Designing a minibinder for an Actinomycetes ParB-like nuclease domain-containing protein

The target is a ParB-like nuclease domain-containing protein from Actinomycetes.

Target sequence: MTKDSDKGHDGNPVLWHGEPEEHDYPAAGRYLSLLTDDARAAAIVESLRLAPVTHHVAKDILRASGLPLLTRDNPHVASDLAKIADGRPLSPVLLVRGDLDAGVAAQIADGYHRVCASYLTDENTDIPVKLVAPIGPGPSRSLEP

Starting binder sequence: NNLNLSLAEYLEAFTTAARLLERLIERRRKAREAGDYKKYYKTRKILEFVKEYAREVIEEAERRGDYERAEKLRRIIARA

Modelled complex:
Amino acid sequence: MTKDSDKGHDGNPVLWHGEPEEHDYPAAGRYLSLLTDDARAAAIVESLRLAPVTHHVAKDILRASGLPLLTRDNPHVASDLAKIADGRPLSPVLLVRGDLDAGVAAQIADGYHRVCASYLTDENTDIPVKLVAPIGPGPSRSLEP
Amino acid sequence: NNLNLSLAEYLEAFTTAARLLERLIERRRKAREAGDYKKYYKTRKILEFVKEYAREVIEEAERRGDYERAEKLRRIIARA
Repeated sequence: MTKDSDKGHDGNPVLWHGEPEEHDYPAAGRYLSLLTDDARAAAIVESLRLAPVTHHVAKDILRASGLPLLTRDNPHVASDLAKIADGRPLSPVLLVRGDLDAGVAAQIADGYHRVCASYLTDENTDIPVKLVAPIGPGPSRSLEP
Repeated sequence: NNLNLSLAEYLEAFTTAARLLERLIERRRKAREAGDYKKYYKTRKILEFVKEYAREVIEEAERRGDYERAEKLRRIIARA
């Protein structure tokens, strides 16, 4: 009984691992530490480890994140495109949910280039993700009474 | 910091807090038994943050009258 959710996605142009690779989690932690303190970043990473894999299409992930579409001029996107062309699997993407009411974009904690490469292949590529809410309370100036 | 959450967000926050507390308490116990001081202190730091978050979730549970979930988190925190 495998968690390889991509085996059942007929027409998915990208092959995916069933779970993120272990090194993806420290990478997400390093990114999140630019946005919040180390303890909160580590807690979010632990929640990502526990989260189930779900799916979102590449175009929606980019729109929710507000990040630009990087093209093959980016060497990491080019590398991911080569993996896709070779049939080598990509790791699921690690996401932190945004906040519509507060105007906070979703964070691609790990996998931005993989999202771009997937989009360039097909904007509707169904991407396996781990998506968690941010863990508060953070050092939030916007909530100071 | 007050959490002003929809019902779905509240239930997700409760589940996240409870699961993280249990996992980190167990990780801390194993690190101590193994004499792995680096892992022990790293885990303690994360656990302190998650305990504070869980207290905010308890406040939200009480605002909603969900005293059963509030008490469950309190019992877990008491072991942290």

Every structure and every change in binding described here is a computed prediction rather than a measurement.

Trial 1. The swap L3Q leaves predicted affinity essentially unchanged. Binder position 3 lies in the N-terminal loop, where neither the hydrophobic leucine nor the polar glutamine holds a steady contact with the target. The starting design remains the parent sequence.

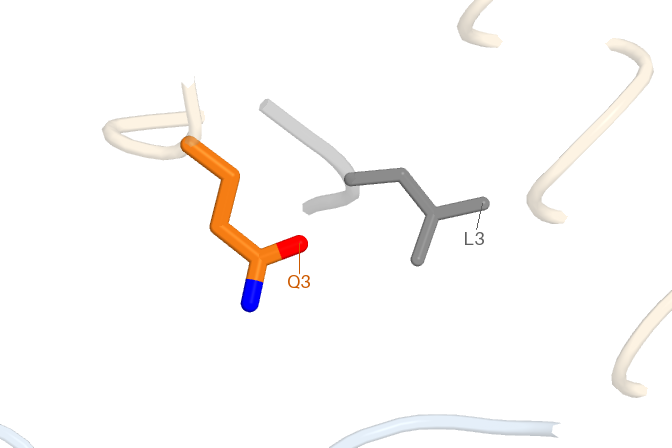
L3Q on the binder, with the old side chain gray, the new one orange and no target residue (blue in the close-ups) near enough to draw. Each close-up shows one of several predicted models, with close polar atoms joined by dashes; the text counts only contacts that most of the models share.

Trial 2. With N1Q, predicted binding stays about the same. The swap lengthens an amide side chain at the binder's very tip, and neither version settles against the target. It is not kept.

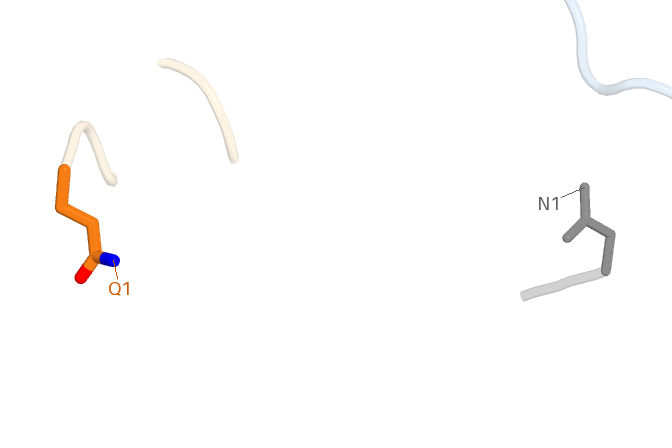
N1Q, with no target residue close enough to show.

Trial 3. R23Y is predicted to stabilize the complex. In the binder's first helix, Arg23 forms a salt bridge with target Glu46 and rests on target Leu50, but it also sits near the like charge of target Arg49. Tyrosine hydrogen bonds to that glutamate and lies against both it and the leucine. A neutral ring probably helps by covering this surface without the repulsion. R23Y enters the parent sequence.

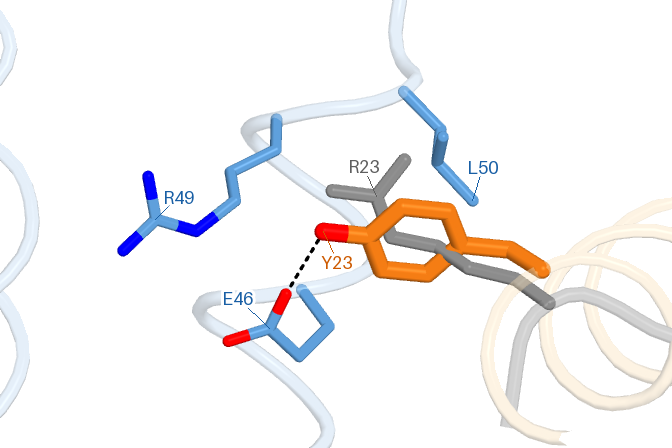
R23Y beside target Glu46, Arg49 and Leu50.

Trial 4. E9Y has little effect on predicted affinity. Neither glutamate nor tyrosine at this first-helix position makes a lasting contact with the target. The binder shifts and its Glu12 comes to rest on target Ala133, with no evident benefit. The parent sequence stands.

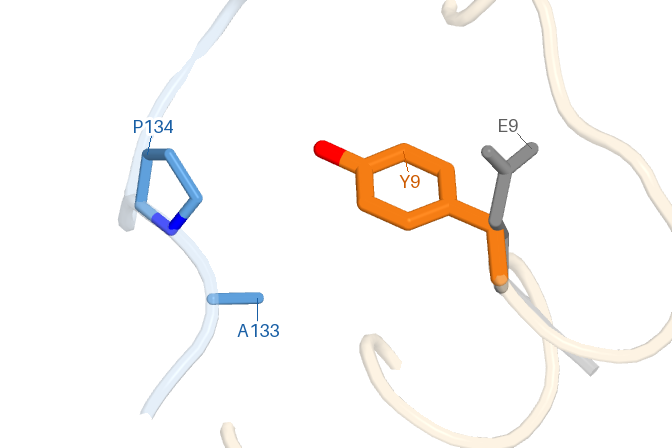
E9Y with target Ala133 and Pro134.

Trial 5. F49R is predicted to destabilize the complex severely. Phe49, in the binder's second helix, nestles among target Ala39, Arg40, Ala43 and Ile135. With arginine there, no reliable bound arrangement emerges, so its contacts cannot be described. A positive charge is plausibly a poor fit for a largely nonpolar patch bordered by another arginine. Phe49 stays.

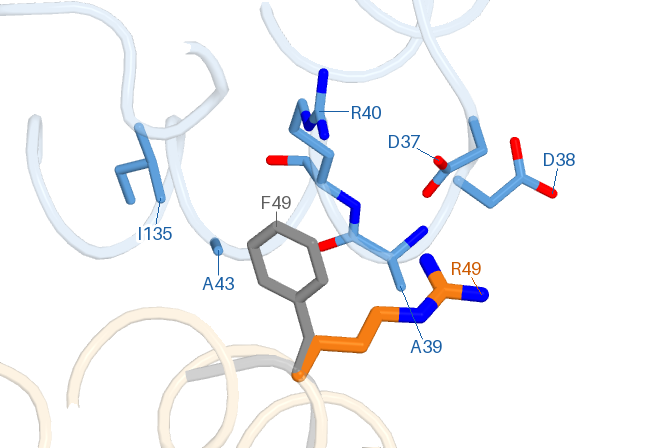
F49R laid onto the earlier pose, with target Asp37, Asp38, Ala39, Arg40, Ala43 and Ile135.

Trial 6. Together, E56S and V57A are predicted to diminish binding. Neither second-helix position engages the target steadily before or after, so the contacts do not explain the loss. The smaller side chains may support the binder's fold less well, but neither swap can be blamed individually. Both are dropped.

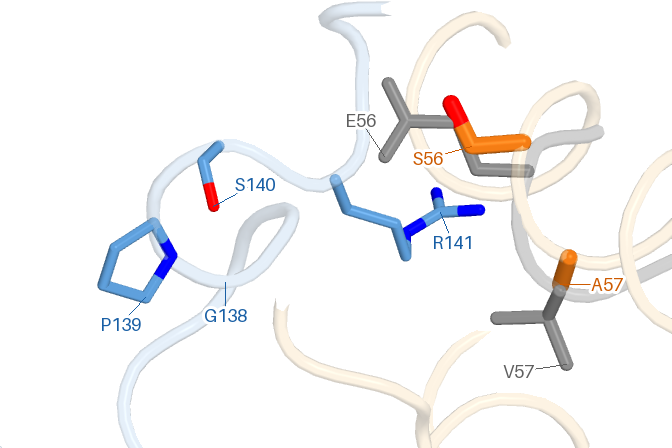
E56S and V57A with target Gly138, Pro139, Ser140 and Arg141.

Trial 7. When E12Y and Y53W are made together, predicted affinity increases. In the first helix, binder Glu12 gives up a salt bridge with target Arg97, and the tyrosine instead lies on target Ala133 and hydrogen bonds to its backbone. In the second, tryptophan extends the old tyrosine's contact with target Ile135 to Gly136. Elsewhere, binder Arg19 gains a hydrogen bond to the backbone of target Leu50, and binder Leu20 reaches that leucine too, while binder Thr16 and Phe49 lose touch with target Ile135. Broad rings seem to suit this target loop, though the credit belongs to the pair. Both join the parent sequence.

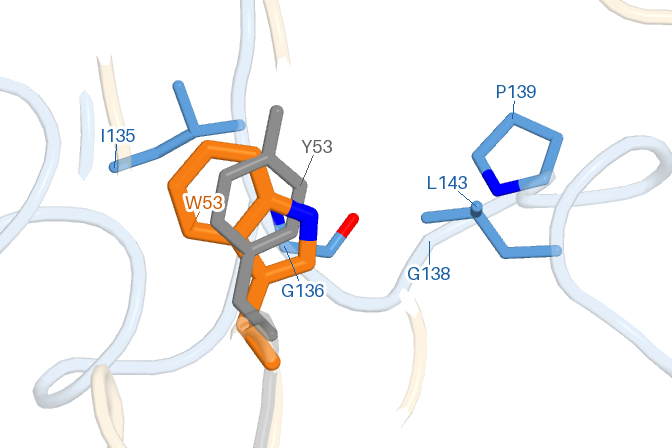
Y53W with target Ile135, Gly136, Gly138, Pro139 and Leu143.

Trial 8. L3Q, on the present parent sequence, makes no appreciable difference to predicted binding. Binder Leu3 only grazes target Arg141, and glutamine finds no regular partner. A new contact between binder Glu56 and target Pro137 brings no clear gain, and the swap is set aside.

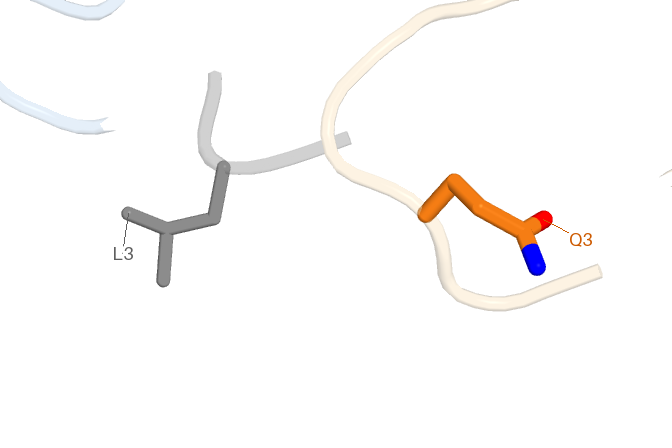
L3Q, with the old binder overlaid on the new pose and no target residue within drawing range.

Trial 9. E9Y, also on the present parent sequence, is predicted to boost binding. Where glutamate has no steady partner, tyrosine now hydrogen bonds to the backbone of target Pro134. The binder shifts, bringing its Glu52, Trp53 and Glu56 against target Pro137. The same swap is neutral in trial 4, which suggests that Tyr12, Trp53 or both help place the new ring within reach of the loop. A swap's value can thus depend on its neighbors. E9Y is carried forward.

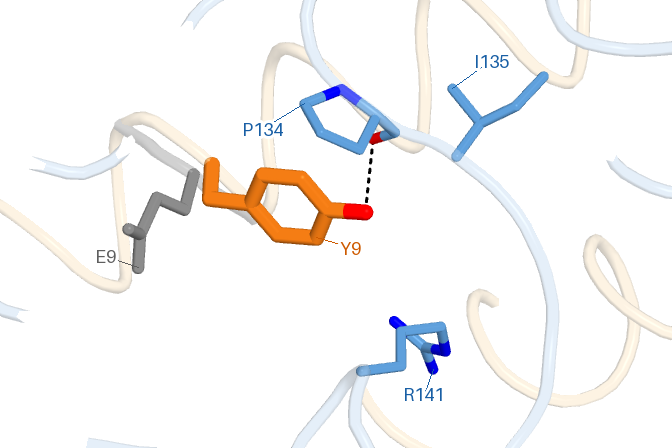
E9Y with target Pro134, Ile135 and Arg141.

Trial 10. With V57Y, predicted affinity decreases sharply. Neither valine nor tyrosine at this second-helix position makes steady contact with the target, yet binder Glu52 loses its hold on target Pro137. That alone hardly explains so large a drop; the bulky ring may disturb how the binder's helices sit. Val57 is retained.

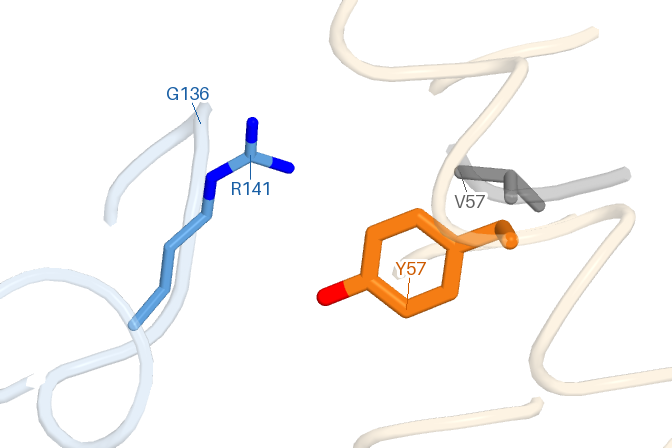
V57Y with target Gly136 and Arg141.

Trial 11. N1Q is predicted neither to stabilize nor to destabilize the complex noticeably. As in trial 2, the binder's first residue has no lasting target contact with either amide. The parent sequence is unchanged.

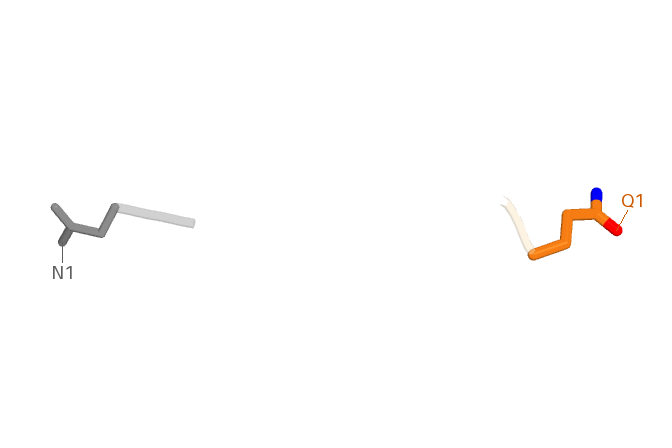
N1Q, with the old binder overlaid and no target residue near enough to appear.

Trial 12. K38R leaves predicted affinity about level. The swap preserves a positive charge in the binder's second helix, and neither side chain engages the target. Binder Trp53 gains a hydrogen bond to the backbone of target Gly136, a reminder that an extra modelled bond need not improve the outcome. Lys38 stays.

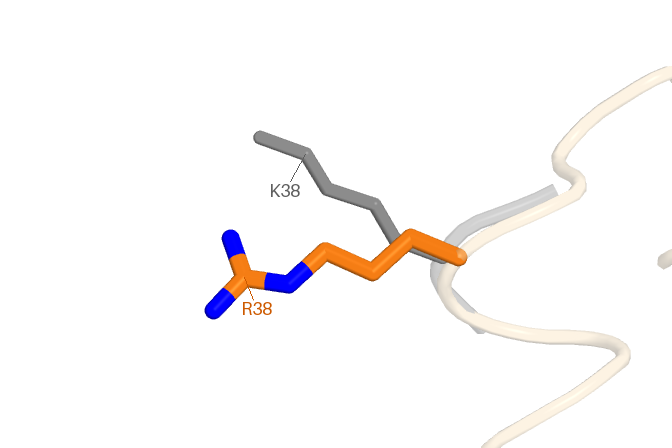
K38R, with no target residue close enough to draw.

Trial 13. F49L is predicted to diminish binding. Binder Phe49 now spans target Ala39, Arg40 and Ala43 on a helix, and Gly136 and Pro137 on the loop. Leucine keeps three of these partners but loses Ala43 and Gly136. Taken with the larger loss for arginine in trial 5, this suggests that the site needs both nonpolar character and the breadth of a ring. The swap is discarded.

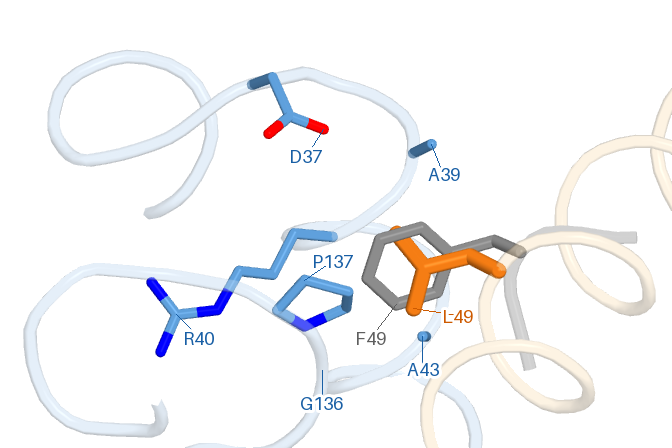
F49L with target Asp37, Ala39, Arg40, Ala43, Gly136 and Pro137.

Trial 14. Predicted binding holds roughly steady with R27N. Arg27, in the binder's first helix, forms a salt bridge with target Glu46 while lying near target Arg49, whereas the short, neutral asparagine merely brushes the glutamate. Losing an attraction and a repulsion together may roughly cancel out. The parent sequence keeps Arg27.

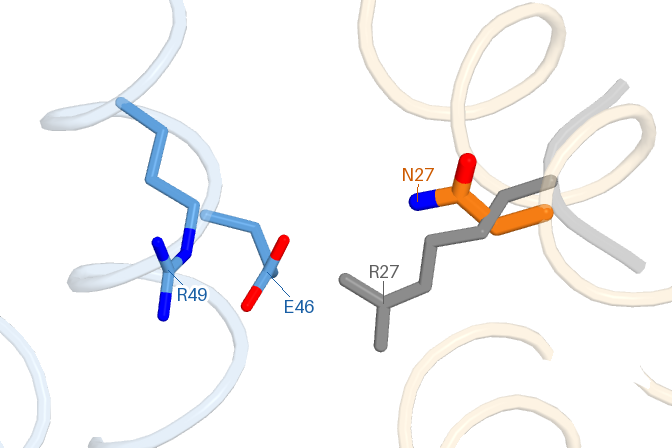
R27N beside target Glu46 and Arg49.

Trial 15. L20T is predicted to destabilize the complex strongly. From the first helix, binder Leu20 presses against target Glu46 and Ser47. Threonine only skims these residues and target Leu50, and a new contact between binder Tyr9 and target Ala133 does not compensate. Being shorter and more polar, threonine probably leaves the space between the two proteins poorly filled. Leu20 is retained.

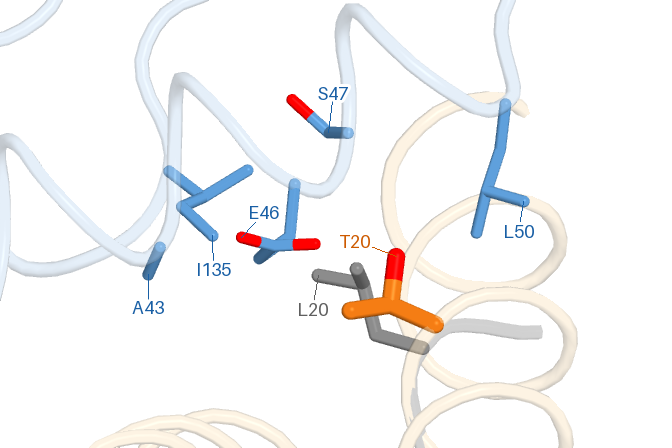
L20T with target Ala43, Glu46, Ser47, Leu50 and Ile135.

Trial 16. The combination of L3Q and N4F is predicted to boost binding. In the binder's N-terminal loop, Gln3 hydrogen bonds to the backbone of target Gly136, where leucine had no steady contact, and binder Trp53 bonds to that backbone as well. Position 4 has no stable target partner as asparagine or phenylalanine. L3Q alone is neutral in trials 1 and 8, so Phe4 may help position the loop, but the parent sequence has also changed since then and neither swap is isolated here. Both are adopted.

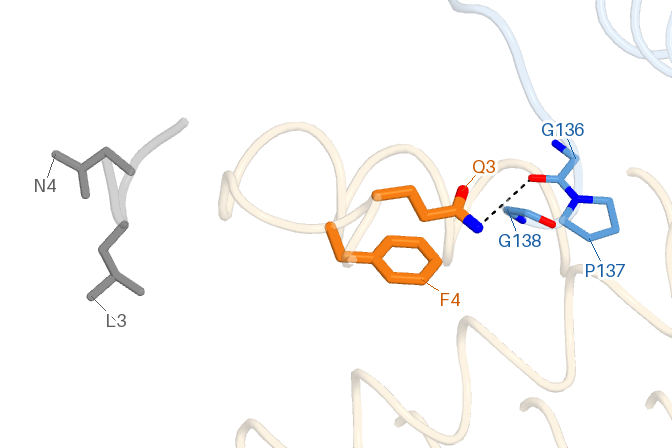
L3Q and N4F with target Gly136, Pro137 and Gly138.

Trial 17. Predicted affinity decreases steeply with I46A and E56D, both in the second helix. Binder Ile46 covers target Ala42, Ala43 and Glu46, while alanine reaches only the two alanines. Binder Glu56 rests on target Pro137 and hydrogen bonds to the backbone of Gly138, and the shorter aspartate does neither. Binder Gln3 also loses its bond to target Gly136, and binder Phe49 and Glu52 leave target Pro137. New contacts from binder Tyr23 and Arg27 to target Arg49, and from binder Leu24 to target Glu46, do not make up for this. The shortened side chains appear to loosen the grip on the target loop, though their shares cannot be separated. Neither is kept.

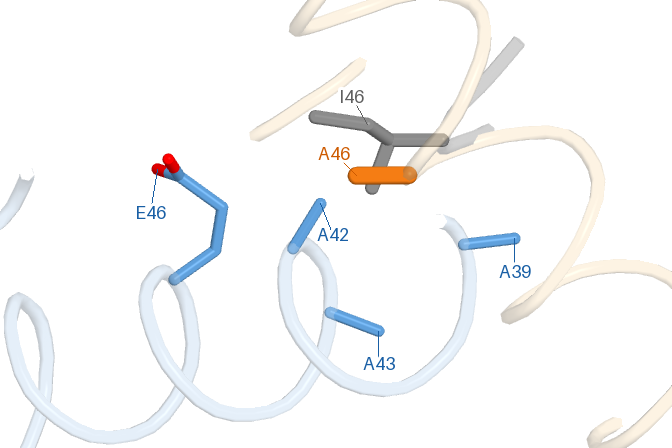
I46A with target Ala39, Ala42, Ala43 and Glu46.

The best design overall comes from trial 16 and carries L3Q, N4F, E9Y, E12Y, R23Y and Y53W. Its interface is modelled with confidence, and it is predicted to bind far better than the starting design.

Final binder sequence: NNQFLSLAYYLYAFTTAARLLEYLIERRRKAREAGDYKKYYKTRKILEFVKEWAREVIEEAERRGDYERAEKLRRIIARA

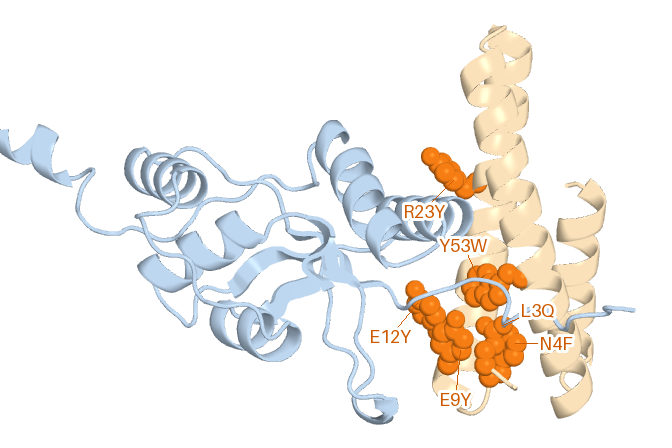
The final complex, with the target pale blue, the binder pale orange and the side chains that differ from the start as orange spheres.

The predictions favor a binder that covers two target surfaces: the helix from Ala39 to Leu50 and the loop from Ala133 to Gly138. Against the helix they favor substantial nonpolar side chains, namely binder Leu20, Phe49, whose ring also reaches the loop, and probably Ile46. At binder position 23, a neutral tyrosine resting on target Leu50 is preferred to an arginine beside target Arg49. Binder Arg19 bonds to the backbone of target Leu50, while the salt bridge from binder Arg27 appears dispensable.

Along the loop, the predictions favor side chains that can reach backbone atoms and lie against small residues: binder Tyr9, Tyr12, Trp53, Glu56 and Gln3, the last accompanied by Phe4, with Glu52 resting on target Pro137. Several of these are supported only in combination. The predictions disfavor a positive charge or a smaller side chain at binder position 49, a short polar residue at 20, a bulky ring at 57, and shortening 56 together with either 46 or 57.